Shaping a nanobody against a Neobacillus DUF6508 protein

We start with a nanobody of 126 residues, its three CDR loops set against a DUF6508 domain-containing protein from Neobacillus. Every structure and binding outcome here is a computer prediction, and none is a measurement.

Here is the target: MNYKKQIDYIPYFANDKTEFCKWISGYPNYDDRLGDFINSIYETDLLKKDYLDDINGKITDKDIIKAIPTSNFELLKSILTYYVRQERFCDGIWAMAAKEKVFLKILYRLREIVGQ

And here is the starting binder: QVQLQESGGGLVQAGGSLTLSCAVSGLTRPAYGMGWFRQAPGKEREFVAAITWLEGYTYYTDSVKGRFTISRDNAKNTVFLQMNSLKPEDTAVYYCAASTQVGGSPRSVIAAMNYWGQGTQVTVSS

Co-folded model of the target and the binder:
């Protein structure tokens, strides 16, 4: 599987001036490119059905984020899946993951693992 | 020019069934949310059902739960509403709606609906 489409988002997530989300009437209005990034993940094999099995021992975002730089491919997929699917339960998670450099860290690690 | 083309409306007896269909054309991005709203005479337009592109999540207003089923064909940007056990109070103009705004929750997707069809009349006789 080729992940260049996802890895090419690194400059987008690295740009500190990017407005990833505007809150309109209490709901997130996401930047179009962020939405397209999320959709591109669904076109890959990066999402894991059983992702909670890999992260059940990590009870905070800080613990999950700390694991990214040393994660193997299976754990990295579980971490990515966690943030992609968490939006279902809490509006704004994708914006927070973008602003706090979580997606950026995941993409850096993905690039290291796959050599792209 | 985004166009939403509804079909499948009509006159049906109480207890009957109808399937509404809506095809979306002219989009340059995915329809991340699609759904149905309805407006009965003298009433405000109300949410009926929605479905998301990414996970296929569905959300229904309480009065149609168990009777209506929303589904979609992402390859054709088409949404369907199967309406069973129809009641006279389901009589309304039904509007297809879509959004290219990505949303994770059904409620945020519903709030983002910004493309609308012309509506199709559903009339349920007693």
């Amino acid at each position: 599987m080729n992940y260049k489409k996802q890895i090419d988002y690194i400059p987008y997530f690295a740009n500190d001036k990017t407005e990833f989300c505007k809150w309109i009437s209490g709901y997130p209005n996401y930047d179009d490119r962020l939405g397209d990034f999320i959709n591109s993940i669904y076109e890959t094999d990066l999402l894991k059905k059983d992702y909670l099995d890999d992260i059940n021992g990590k009870i905070t975002d800080k613990d999950i984020i700390k694991a990214i730089p040393t994660s193997n491919f299976e754990l990295l997929k579980s971490i990515l899946t966690y943030y992609v699917r968490q939006e279902r339960f809490c509006d704004g998670i994708w914006a927070m993951a973008a602003k706090e450099k979580v997606f950026l860290k995941i993409l850096y690690r993905l690039r290291e693992i796959v050599g792209q | 020019q985004v166009q939403l083309q509804e079909s499948g409306g009509g006159l049906v007896q109480a207890g009957g069934s109808l399937t509404l269909s809506c095809a979306v054309s002219g989009l340059t991005r995915p329809a991340y949310g699609m759904g149905w709203f309805r407006q009965a005479p003298g009433k405000e337009r109300e949410f009926v059902a929605a479905i998301t592109w990414l996970e296929g999540y569905t959300y229904y207003t309480d009065s149609v739960k168990g009777r209506f089923t929303i589904s979609r064909d992402n390859a054709k940007n088409t949404v369907f509403l199967q309406m069973n056990s129809l009641k006279p109070e389901d009589t309304a103009v039904y509007y297809c709606a879509a959004s290219t705004q990505v949303g994770g929750s059904p409620r945020s997707v519903i709030a983002a609906m910004n493309y609308w069809g012309q509506g199709t009349q559903v009339t349920v006789s007693s």

Numbering runs sequentially along each chain, with no antibody scheme. In CDR1, R29 forms salt bridges with target D32 and D36, while Y32 hydrogen-bonds to D36. In CDR2, W53 and L54 meet target N39, E55 reaches target Y42 and R85, and Y57 engages target R88. In CDR3, Q101 bonds to the backbone of target Y30, and V102 nestles against target Y30, G35 and W94. Further along that loop, S105 and S108 bond to target D91, and R107 and A111 rest on target Y27.

Each mutant is made from, and compared with, the best design so far, which we call the incumbent.

1. We begin with W53K and V102P, which are predicted to help binding greatly. K53 loses the tryptophan's hydrogen bond to target N39, and P102 keeps only the valine's packing on target W94. Elsewhere, binder Y59 replaces Y57 in bonding to target R88, and the binder's S105 backbone bonds to target D91. Proline may usefully stiffen CDR3, but we cannot separate the two mutations. Both carry forward.

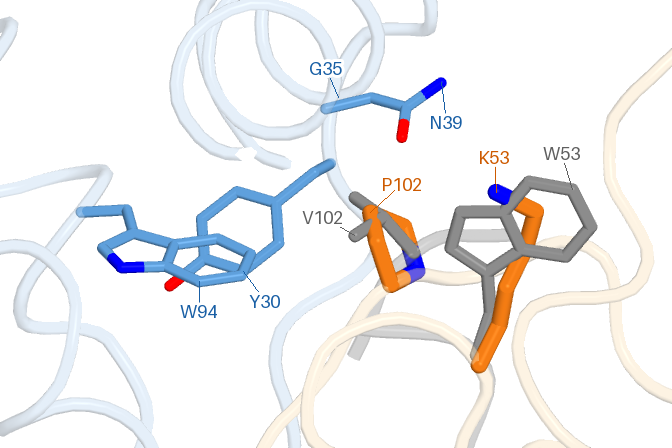
V102P and W53K beside target Y30, G35, N39 and W94, with old side chains gray, new ones orange and target residues blue. In every panel, a dashed line is a polar contact in that particular model; the text follows the consensus of the predictions, so the two can differ.

2. Under G103S and A111L, both in CDR3, predicted binding is essentially unaffected. Serine only grazes target W94, as glycine does, and leucine takes alanine's place against target Y27. The extra bulk finds no new partner, and we keep the incumbent.

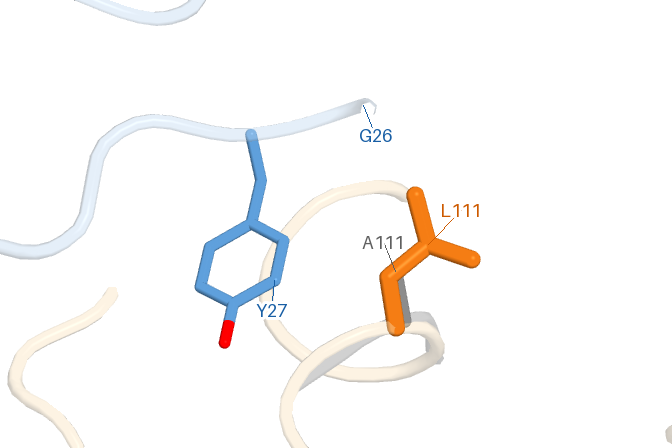
A111L beside target G26 and Y27.

3. Y57E with A111V makes for a binder of about the same predicted strength. E57 stays against target R88 and adds a salt bridge, while V111 still rests on target Y27. However, binder Y59 loses its hydrogen bond to that same arginine, which may cancel the benefit of pairing the charges. Neither mutation is kept.

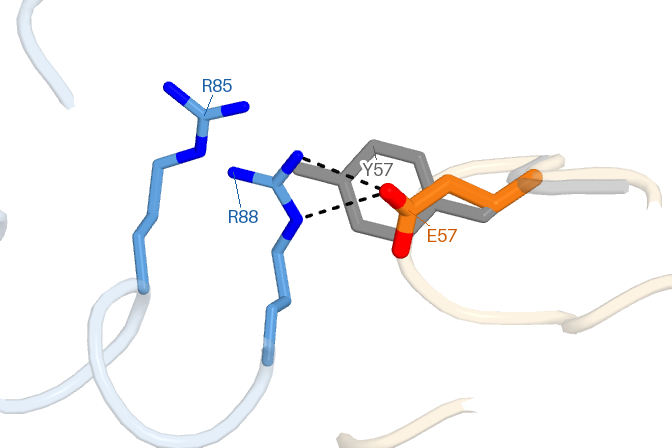
Y57E beside target R85 and R88.

4. What happens with E55G, G104L and N114S is that predicted binding goes up. Glycine at 55 gives up the hydrogen bond to target Y42 and the salt bridge to target R85, and position 114 has no lasting contact either way. At 104, where glycine only skims the surface, leucine packs against target E87, R88 and W94. Covering that aromatic ring and the carbon stems of its charged neighbors plausibly outweighs the loss. This mutant becomes the incumbent.

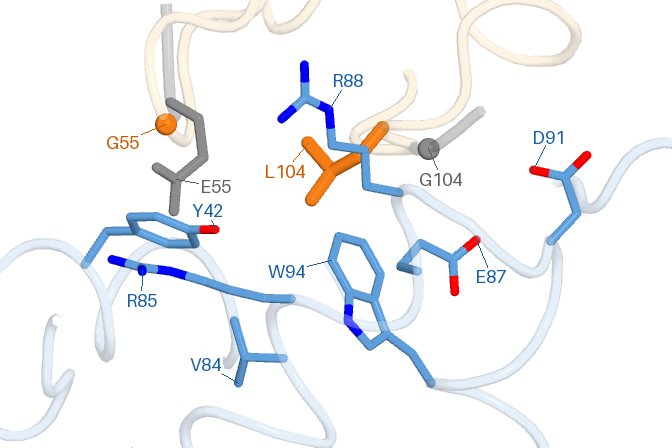
G104L and E55G beside target Y42, R85, E87, R88 and W94.

5. Relative to the incumbent, R29S, Y59H, Q101A and S108F seem, by prediction, to strongly disfavor complex formation. The mutant has no reliable placement, so we can only ask what is removed. That includes R29's salt bridges to target D32 and D36, and the side chains bonding to target R88, N29 and D91. Any of these losses could matter, and the incumbent stands.

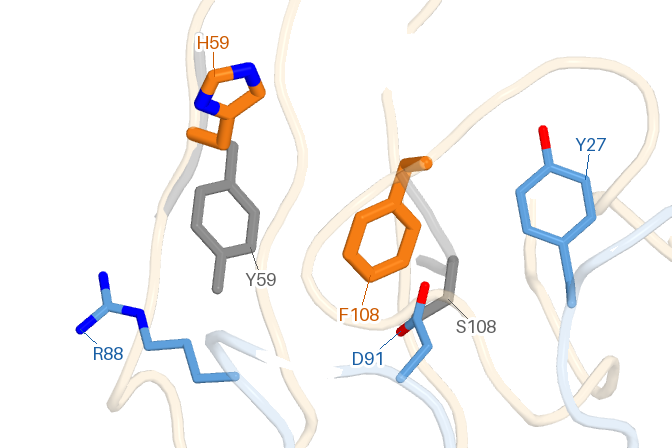
S108F and Y59H, laid onto the earlier design's pose, beside target Y27, R88 and D91.

6. The calculation places G103N, R107V and A111I far below the incumbent. Beforehand, R107 both hydrogen-bonds to and lies against target Y27, with A111 on the same ring and G103 close to target E87 and W94. Short, branched valine probably cannot match arginine's reach, but the new complex is too uncertain to confirm this. We discard the mutant.

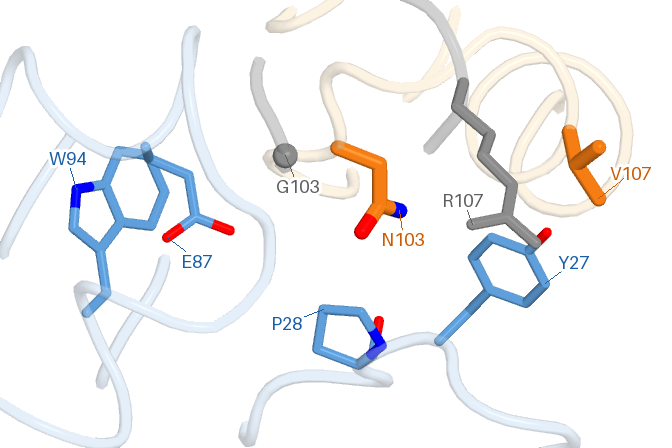
G103N and R107V beside target Y27, P28, E87 and W94.

7. Next come L54Q, G55M, Y57S and S105K, which are predicted to hurt binding badly. No dependable arrangement emerges. In CDR2, polar residues replace the leucine on target N39 and Y42 and the ring on target R88, while methionine adds bulk at 55. Lysine at 105 might pair with target D91, but may be too long for the serine's place. Nothing carries forward.

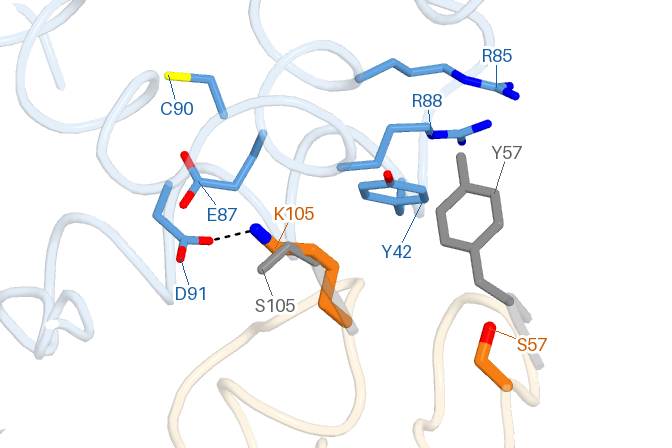
S105K and Y57S beside target Y42, R85, R88 and D91.

8. Under L104G, P106Y and S108A, computed binding is about the same. G104 loses the leucine's packing on target E87, R88 and W94, and Y106 finds no stable partner. A108 trades a hydrogen bond with target D91 for packing on target Y27. That may compensate, although the contacts do not fully explain the tie. The incumbent stays.

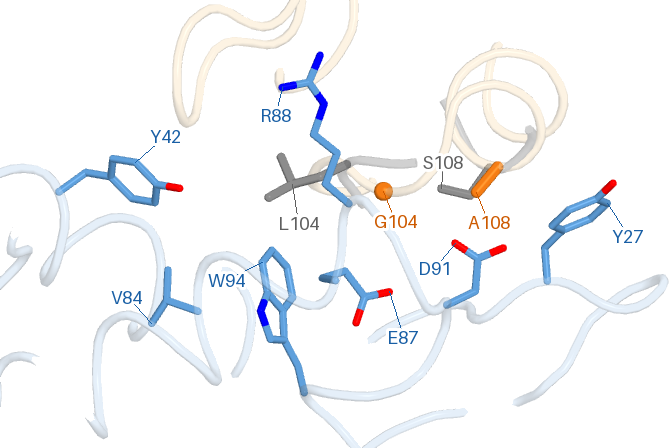
L104G and S108A beside target Y27, E87, R88, D91 and W94.

9. Y57D with P102F makes for a much worse predicted binder, whose position on the target is unresolved. Proline sits among target Y30, G35 and W94, where a phenyl ring may be too large. Aspartate also removes the tyrosine ring from target R88. Since glutamate at 57 is tolerated in mutant 3, suspicion leans toward P102F, without proof. We keep neither.

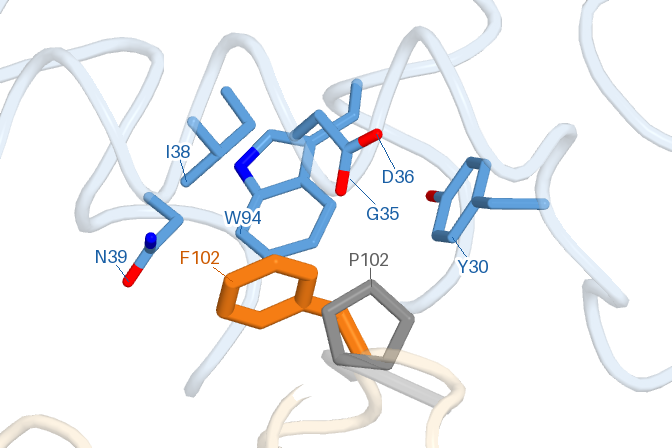
P102F beside target Y30, G35, I38 and W94.

10. With G55E, P102V and L104G, predicted binding goes sharply down. All three restore starting residues. E55 recovers its bonds to target Y42 and R85, and V102 meets the same target residues as proline. But G104 loses the packing on target E87, R88 and W94, and binder Y59 lets go of that arginine. The restored salt bridge apparently cannot make up the difference, and the incumbent holds.

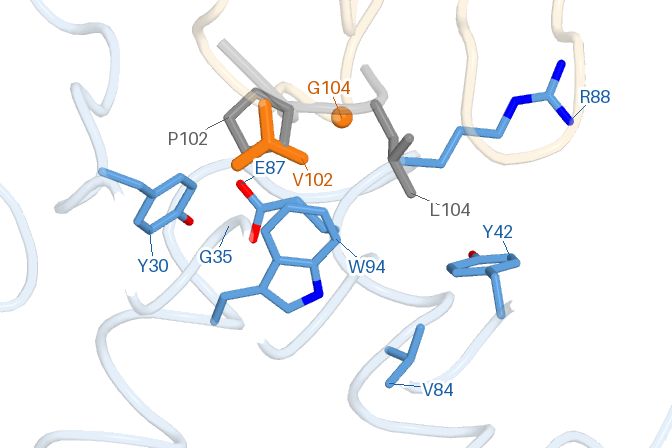
P102V and L104G beside target Y30, G35, E87, R88 and W94.

11. G55E and P102V alone seem to leave predicted complex formation about where the incumbent has it. E55 again reaches target Y42 and R85, and V102 covers target Y30, G35 and W94. Notice that this differs from mutant 10 only in retaining L104. In this background, then, the leucine makes a large difference, presumably through its packing. The incumbent is unchanged.

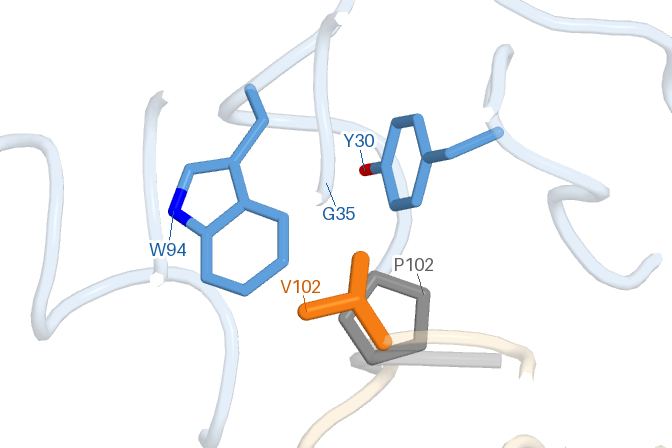
P102V beside target Y30, G35 and W94.

12. Prediction puts L104I with A111K far below the incumbent, and offers no trustworthy geometry. Isoleucine branches nearer the backbone than leucine and may fit poorly against target E87, R88 and W94. Lysine meanwhile brings length and charge to the alanine's spot on target Y27. Either could be responsible, and both are dropped.

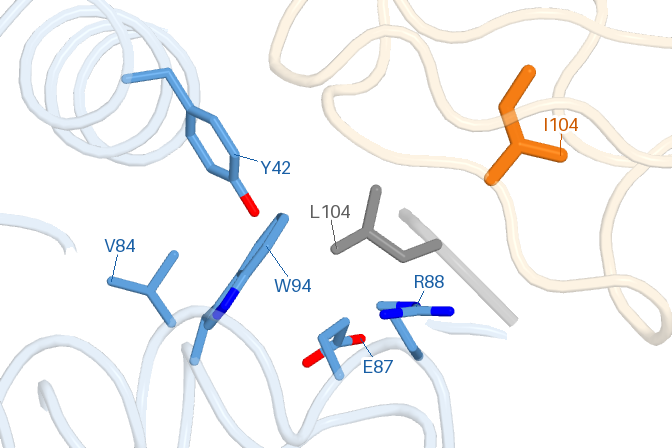
L104I beside target V84, E87, R88 and W94.

13. We turn to R29K, L104R and S108Y, which are expected to hurt binding severely. Lysine keeps the charge facing target D32 and D36 but lacks arginine's broad hydrogen-bonding head. R104 would put positive charge beside target R88, and Y108 a large ring where serine bonds to target D91. These remain guesses, since the mutant cannot be placed with confidence. We set it aside.

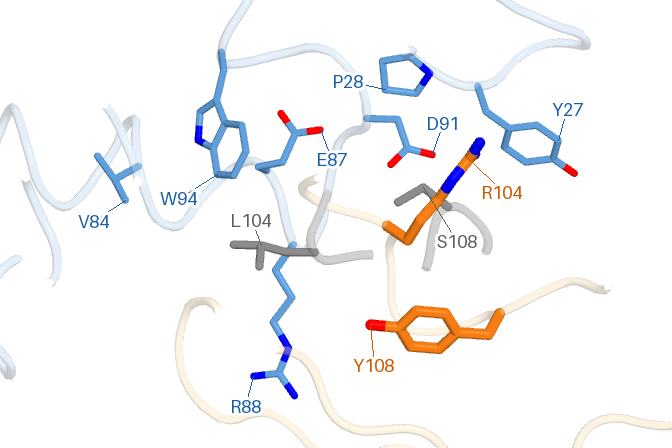
L104R and S108Y, laid onto the earlier design's pose, beside target Y27, R88, D91 and W94.

14. Under A31I in CDR1 and G103S, P106E and I110V in CDR3, predicted binding is better. None of the new residues holds a contact with the target, and of the old ones only G103 and P106 even brush it. The visible gain is that binder S105 now packs against target R88. An indirect adjustment of CDR3 is possible, but the contacts do not single out a cause. All four enter the new incumbent.

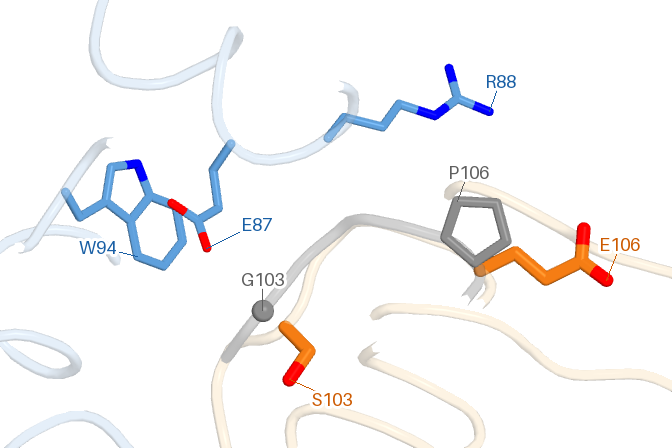
G103S and P106E beside target E87, R88 and W94.

15. P102V, L104G, S108A and A111L make for a worse binder in the prediction. V102 and L111 keep their predecessors' partners. G104, though, surrenders the packing on target E87, R88 and W94, and A108 loses the bond to target D91. CDR1 also loses hydrogen bonds to the target backbone. As in mutant 10, removing P102 and L104 together looks costly, so we keep the incumbent.

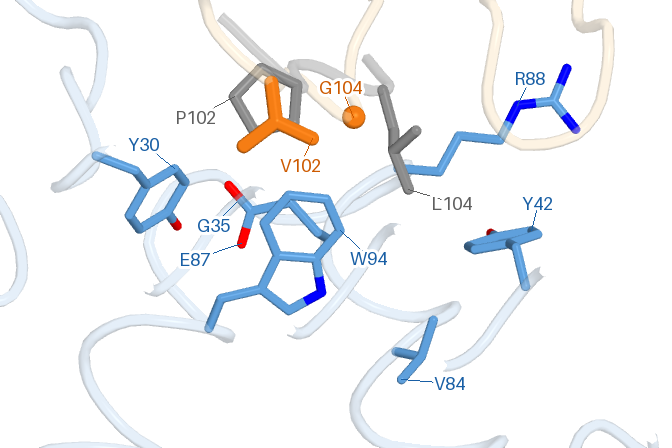
P102V and L104G beside target Y30, G35, E87, R88 and W94.

16. What happens with K53P, Y57L, L104V and S105I is that expected binding falls steeply. In the incumbent, K53 hydrogen-bonds to target N39 and S105 to target D91, and neither replacement side chain can do so. L57 and V104 would also offer less surface to target R88. With the new placement uncertain, we cannot apportion the loss. None is retained.

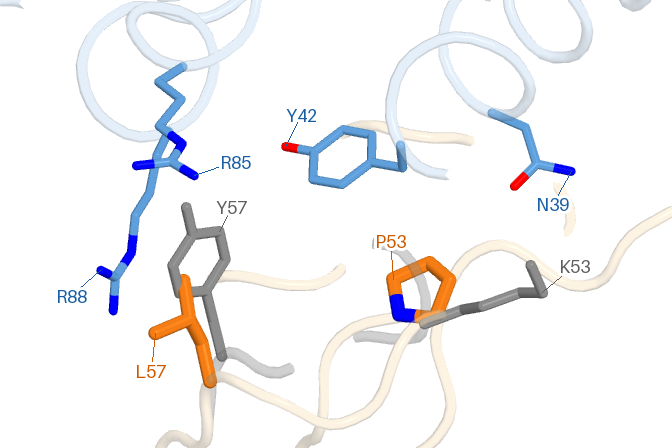
Y57L and K53P, laid onto the earlier design's pose, beside target N39, Y42, R85 and R88.

17. Relative to the incumbent, P102L and S105T appear to strongly disfavor the modelled complex. L102 keeps target G35 and W94 but exchanges target Y30 for I38. T105 retains the serine's contacts and adds target C90. Yet binder R29 and Y32 lose their hydrogen bonds to the backbone of target D32 and G35, suggesting that added bulk in CDR3 nudges CDR1 out of position. The incumbent remains.

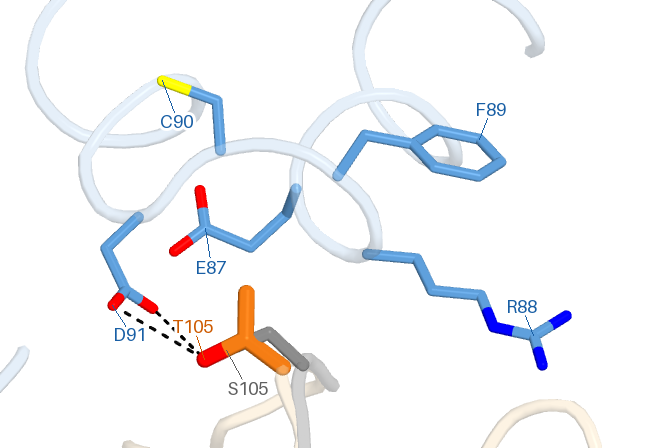
S105T beside target R88, C90 and D91.

The best design overall is mutant 14, predicted to bind far better than the start. It carries A31I, W53K, E55G, V102P, G103S, G104L, P106E, I110V and N114S.

Its sequence is: QVQLQESGGGLVQAGGSLTLSCAVSGLTRPIYGMGWFRQAPGKEREFVAAITKLGGYTYYTDSVKGRFTISRDNAKNTVFLQMNSLKPEDTAVYYCAASTQPSLSERSVVAAMSYWGQGTQVTVSS

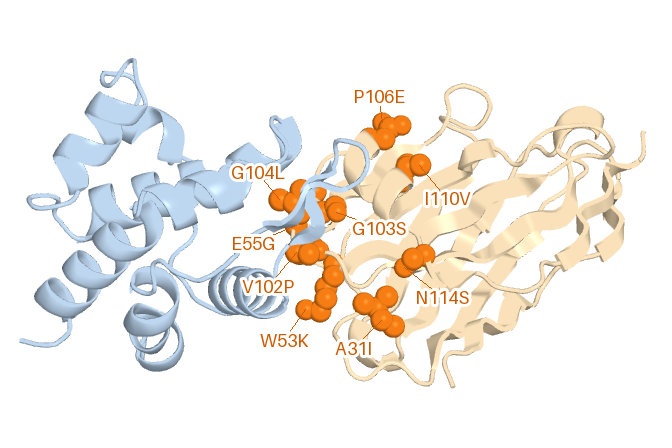
The whole final complex, with the target pale blue, the binder pale orange and side chains that differ from the start as orange spheres.

So what does this target want from a binder? The predictions favor closely fitted nonpolar side chains around target W94: a compact proline at binder 102 and leucine at 104. The leucine has the cleanest evidence. Valine can serve at 102 when L104 is present, and glycine at 104 is tolerated in a mutant that keeps P102, but losing both fares poorly.

Around that center, the favored design keeps R29 against the target's acidic D32 and D36, Y32, K53 and L54 around target N39, and tyrosines at 57 and 59 on target R88. Binder Q101 bonds to the backbone of target Y30, small serines at 105 and 108 bond to target D91, and R107 and A111 lie on target Y27. These positions are tested only in combination, if at all, so their individual importance is less certain. Position 111 can accept leucine or valine, and the salt bridge from binder 55 appears dispensable.

The predictions argue against larger residues at 102 or 105, aromatic rings at 108, charged or beta-branched residues at 104, and stripping several polar contacts at once, though each warning comes from grouped mutations. They favor side chains that fit the space while leaving the neighboring loops' hydrogen bonds intact.